# Side-chain replacements in a nanobody against a cupin domain-containing protein

The target is a cupin domain-containing protein from Pseudomonadota: MALQHAQSGEIIRPLSAEPQAELRSQALVSTPSLEIMRLVLKAGHVVPSHAVAGPITIHCLQGVIEVQAEGRWQRLHNNELMYLAENAEHALQVIADTVTLVTIQRLPRGF

The starting nanobody, numbered sequentially like the target, is: QVQLQESGGGLVQAGGSLTLSCAVSGLTSSDYYVGWFRQAPGKEREFVAAIDWSSGRTYYTDSVKGRFTISRDNAKNTVFLQMNSLKPEDTAVYYCAADKGGTLSSFILGVGDDYWGQGTQVTVSS

All complexes described here are computed models, and the binding outcomes are predictions, not measurements.

## CDR3 and the outlying CDR1 positions

The first candidate replaces V with Y at position 111, a predicted setback. In the starting design, this CDR3 valine rests against target S25, Q26 and M37, whereas the tyrosine variant cannot be placed reliably. The aromatic ring is probably too large for the site. The starting design remains the template, the best design so far and the basis for the next candidate.

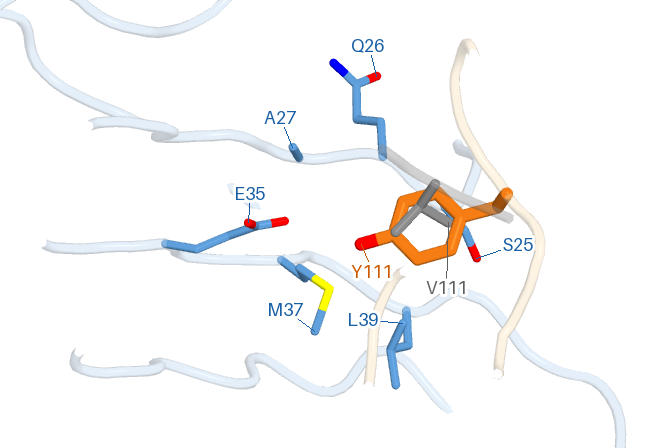
V to Y at position 111, with the old side chain gray, the new one orange, and target residues including S25, Q26 and M37 blue. Throughout, dashed lines are the polar contacts of just the one model drawn; the text counts only contacts that most of the models share.

Per the model, binding after D to N at position 31 moves upward. Neither side chain at this CDR1 position holds a steady contact, although binder Y59 now lies against target H50. Removing a negative charge may act indirectly, but the local contacts offer no explanation. N31 enters the template.

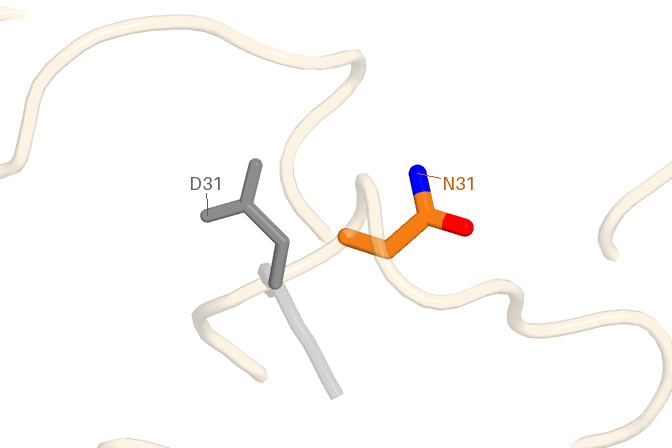
D to N at position 31, with the old binder laid onto the new pose and no target residue near enough to draw.

With S to P at position 106, the interface is predicted to bind far worse. The template's serine hydrogen-bonds to target E35, and the variant has no dependable bound arrangement. Proline lacks both the hydroxyl and the backbone amide hydrogen, and its ring may also distort CDR3.

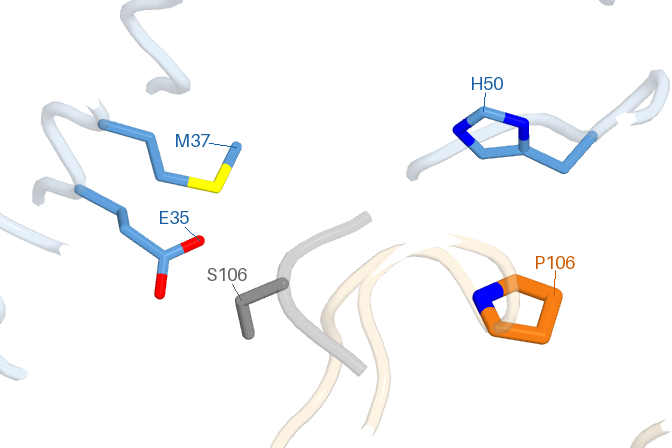
S to P at position 106, laid onto the earlier pose beside target E35, M37 and H50.

The binder is next changed from L to R at position 104, and severe impairment is predicted. Leucine lies against target H50, while the arginine variant yields no trustworthy pose. A long, charged side chain seems a poor substitute for a nonpolar surface against the histidine ring.

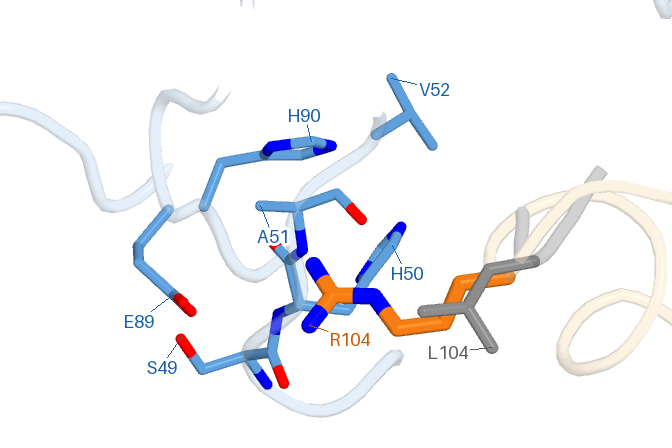
L to R at position 104, laid onto the earlier pose near target H50, A51, V52 and E89.

With G to V applied at position 110, binding is expected to be reduced. Glycine only grazes target M1, and valine finds no lasting partner. Binder T103 and S106 lose their hydrogen bonds to target E35, and T103 leaves target R106. Glycine may permit a loop shape that valine resists.

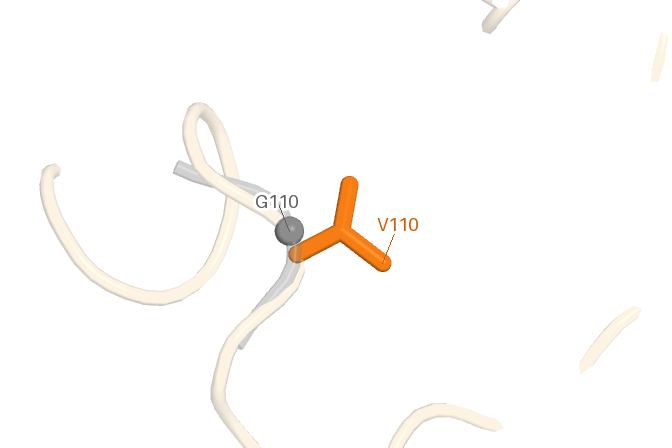
G to V at position 110, with no target residue close enough to show.

The replacement of T with I at position 28 amounts to a predicted improvement. Neither residue touches the target consistently, so the contacts leave this CDR1 result unexplained. I28 joins N31 in the template.

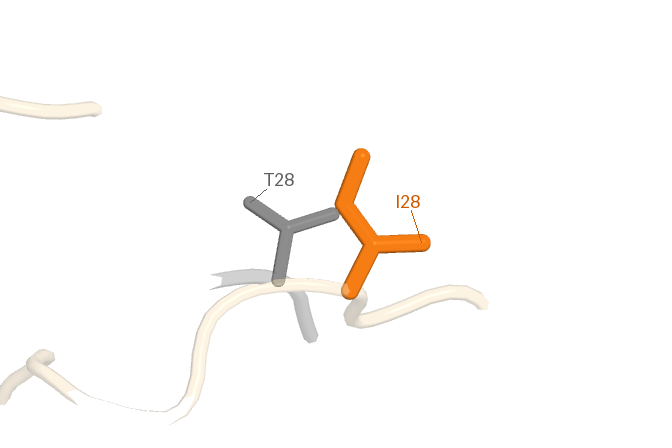
T to I at position 28, with no target residue within drawing range.

After L to A at position 109, modelled binding falls sharply. Leucine sits against target M37 and L39, whereas alanine merely brushes S25, L39 and L41, suggesting that it is too short for this hydrophobic patch. The pose shifts, bringing binder T103, S106 and V111 against target V52, M37 and A27, respectively. These gains accompany the loss of the hydrogen bonds to target E35 and of the T103 contact with target R106.

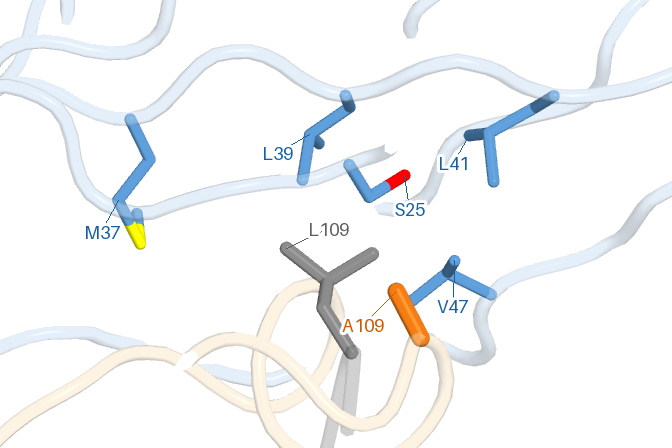
L to A at position 109, among target S25, M37, L39, L41 and V47.

The candidate with L to I at position 104 is predicted to bind better. Both isomers lie against target H50, so no new partner accounts for the gain. Isoleucine branches closer to the backbone, which may improve the fit or steady the loop. Binder I104 is carried forward with I28 and N31.

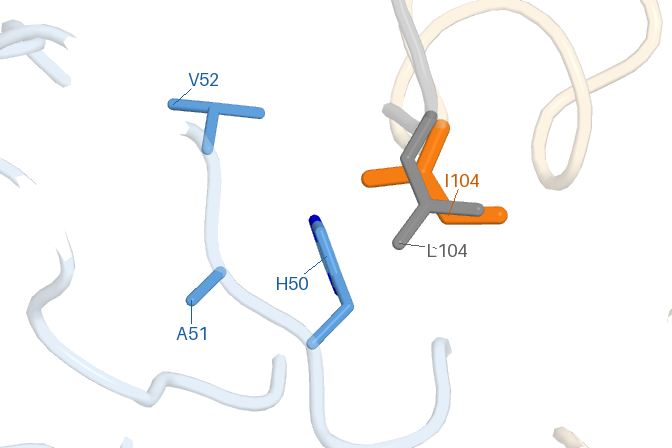
L to I at position 104, beside target H50, A51 and V52.

## The charged CDR2 contacts and the CDR3 core

The template is changed from D to R at position 52, and predicted binding is impaired. This CDR2 aspartate forms a salt bridge with target R109. Arginine keeps no stable contact, and binder Y33 also loses its contact with R109. The charge reversal plausibly turns attraction into repulsion.

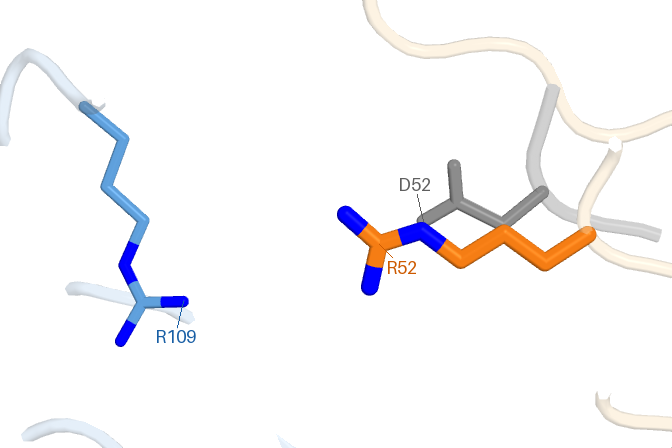
D to R at position 52, shown with target R109.

With V to M applied at position 111, binding is expected to be greatly reduced. Methionine retains valine's contacts with target S25, Q26 and M37 and adds L39. However, binder D52 loses its salt bridge, and T103 and S106 lose their hydrogen bonds to target E35. Together with the tyrosine result, this suggests that extra bulk here disturbs the rest of the interface.

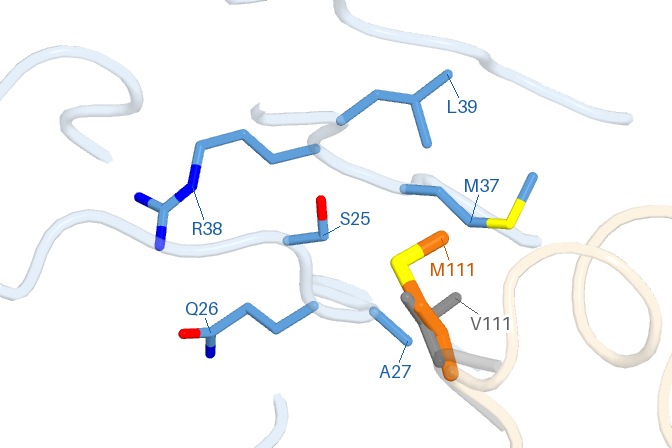
V to M at position 111, near target S25, Q26, M37 and L39.

For R to L at position 57, the computed result is a setback. The CDR2 arginine hydrogen-bonds to the backbone of target S49 and forms a salt bridge with E89. Leucine can do neither and makes no persistent contact, which probably explains the decline. Elsewhere, binder T103 gains packing against target E35, while binder Y33 parts from target R109.

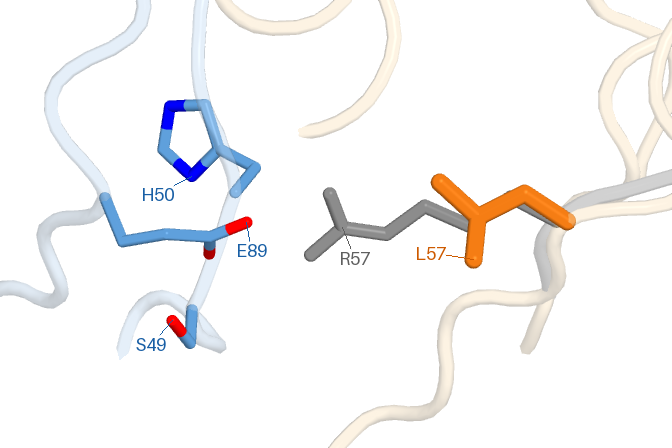
R to L at position 57, with target S49, H50 and E89.

Per the model, S to Q at position 105 moves binding steeply downward. Serine hydrogen-bonds to target H50, and glutamine keeps such a bond while pressing against M37 and H50. Binder N31 also gains a backbone hydrogen bond to target R109. Yet binder T103 and S106 lose their bonds to target E35, and T103 leaves target R106. The longer side chain appears to fit only at its neighbours' expense.

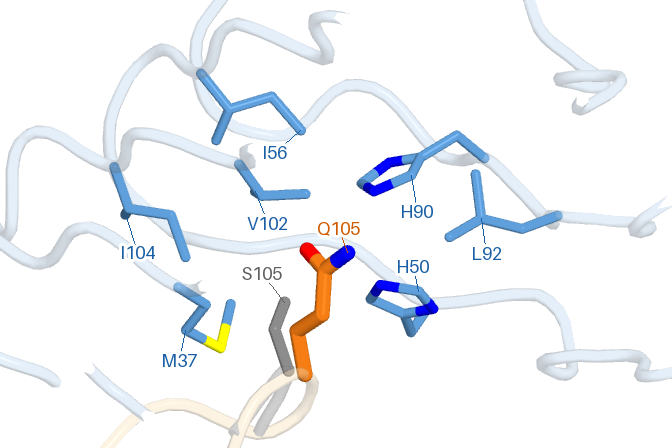
S to Q at position 105, among target residues including M37, H50 and H90.

The variant with I to V at position 104 is predicted to bind about as well as the template. Valine preserves the contact with target H50, suggesting that either β-branched hydrophobic residue serves. The salt bridge between binder D52 and target R109 disappears without evident cost. The template keeps isoleucine.

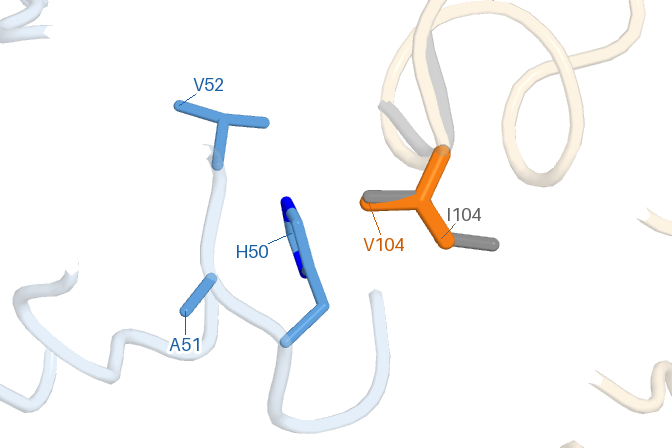
I to V at position 104, beside target H50, A51 and V52.

The binder is changed from S to N at position 105, and a large predicted impairment follows. Where serine hydrogen-bonds to target H50, asparagine leaves the model without a convincing complex. Since both amides fare badly, small size probably matters here beyond the ability to form a hydrogen bond.

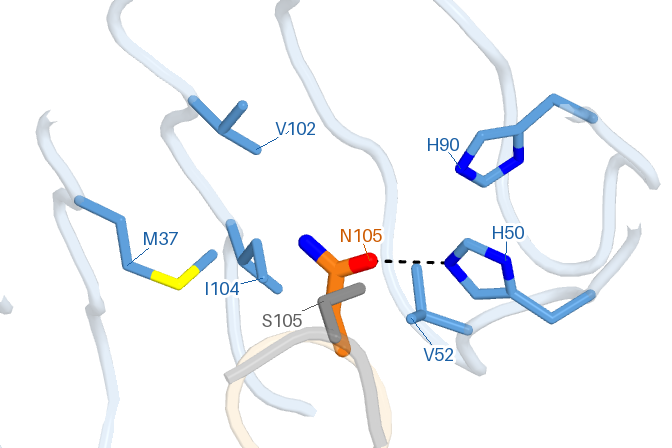
S to N at position 105, near target M37, H50, V52 and H90.

## The surface around target R109

With S to Q applied at position 54, binding is expected to be roughly maintained. The CDR2 serine hydrogen-bonds to target R109, while glutamine has no regular partner. That bond therefore seems dispensable, although the template retains serine.

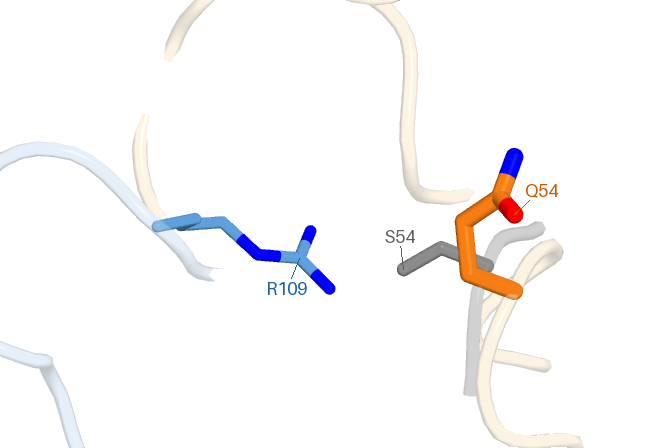
S to Q at position 54, shown with target R109.

The replacement of Y with R at position 32 is, by prediction, an essentially neutral change. Both CDR1 residues lie against target R109, although arginine brings a like charge close to it. Binder Y33 and D52 lose their contacts with R109, so this region appears to tolerate some rearrangement. The template is unchanged.

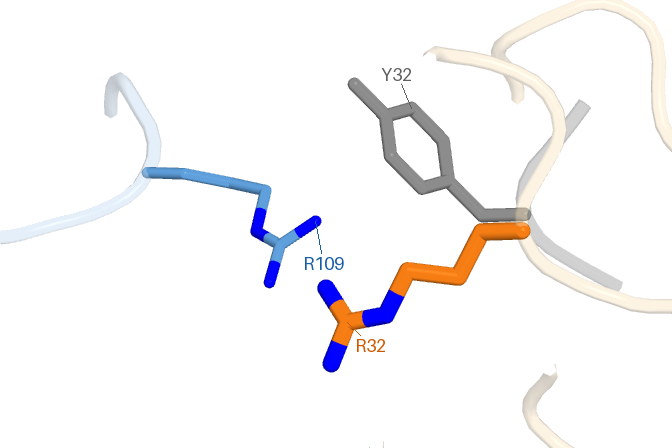
Y to R at position 32, shown with target R109.

## The interface as a whole

The best design combines T to I at position 28, D to N at position 31 and L to I at position 104. Its predicted binding is far better than that of the starting nanobody, and its interface is modelled with moderate confidence.

Its sequence is: QVQLQESGGGLVQAGGSLTLSCAVSGLISSNYYVGWFRQAPGKEREFVAAIDWSSGRTYYTDSVKGRFTISRDNAKNTVFLQMNSLKPEDTAVYYCAADKGGTISSFILGVGDDYWGQGTQVTVSS

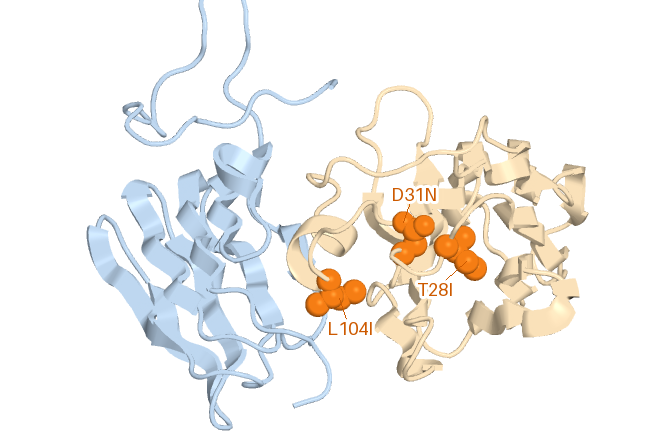
The whole final complex, with the target pale blue, the binder pale orange and the side chains that differ from the start as orange spheres.

The predictions favor a CDR3 with closely fitted side chains. Its nonpolar positions prefer isoleucine or valine at 104 against target H50, leucine at 109 against target M37 and L39, and compact valine at 111. Binder I108 also covers target P48 and H50, although it is never varied. Small hydroxyl residues supply the polar contacts, with S105 bonding to target H50, and T103 and S106 to target E35. Every candidate seen to lose those E35 bonds fares worse, even when it gains other contacts.

Outside CDR3, the predictions favor arginine at 57 for target S49 and E89, and aspartate over arginine at 52, although individual contacts with target R109 appear expendable. Binder I28 and N31 are preferred for reasons the contacts do not reveal. The replacements to avoid are those that add bulk at 105 or 111, shorten 109, strip the polar group from 57, or introduce arginine at 52 or 104, proline at 106, or valine at 110.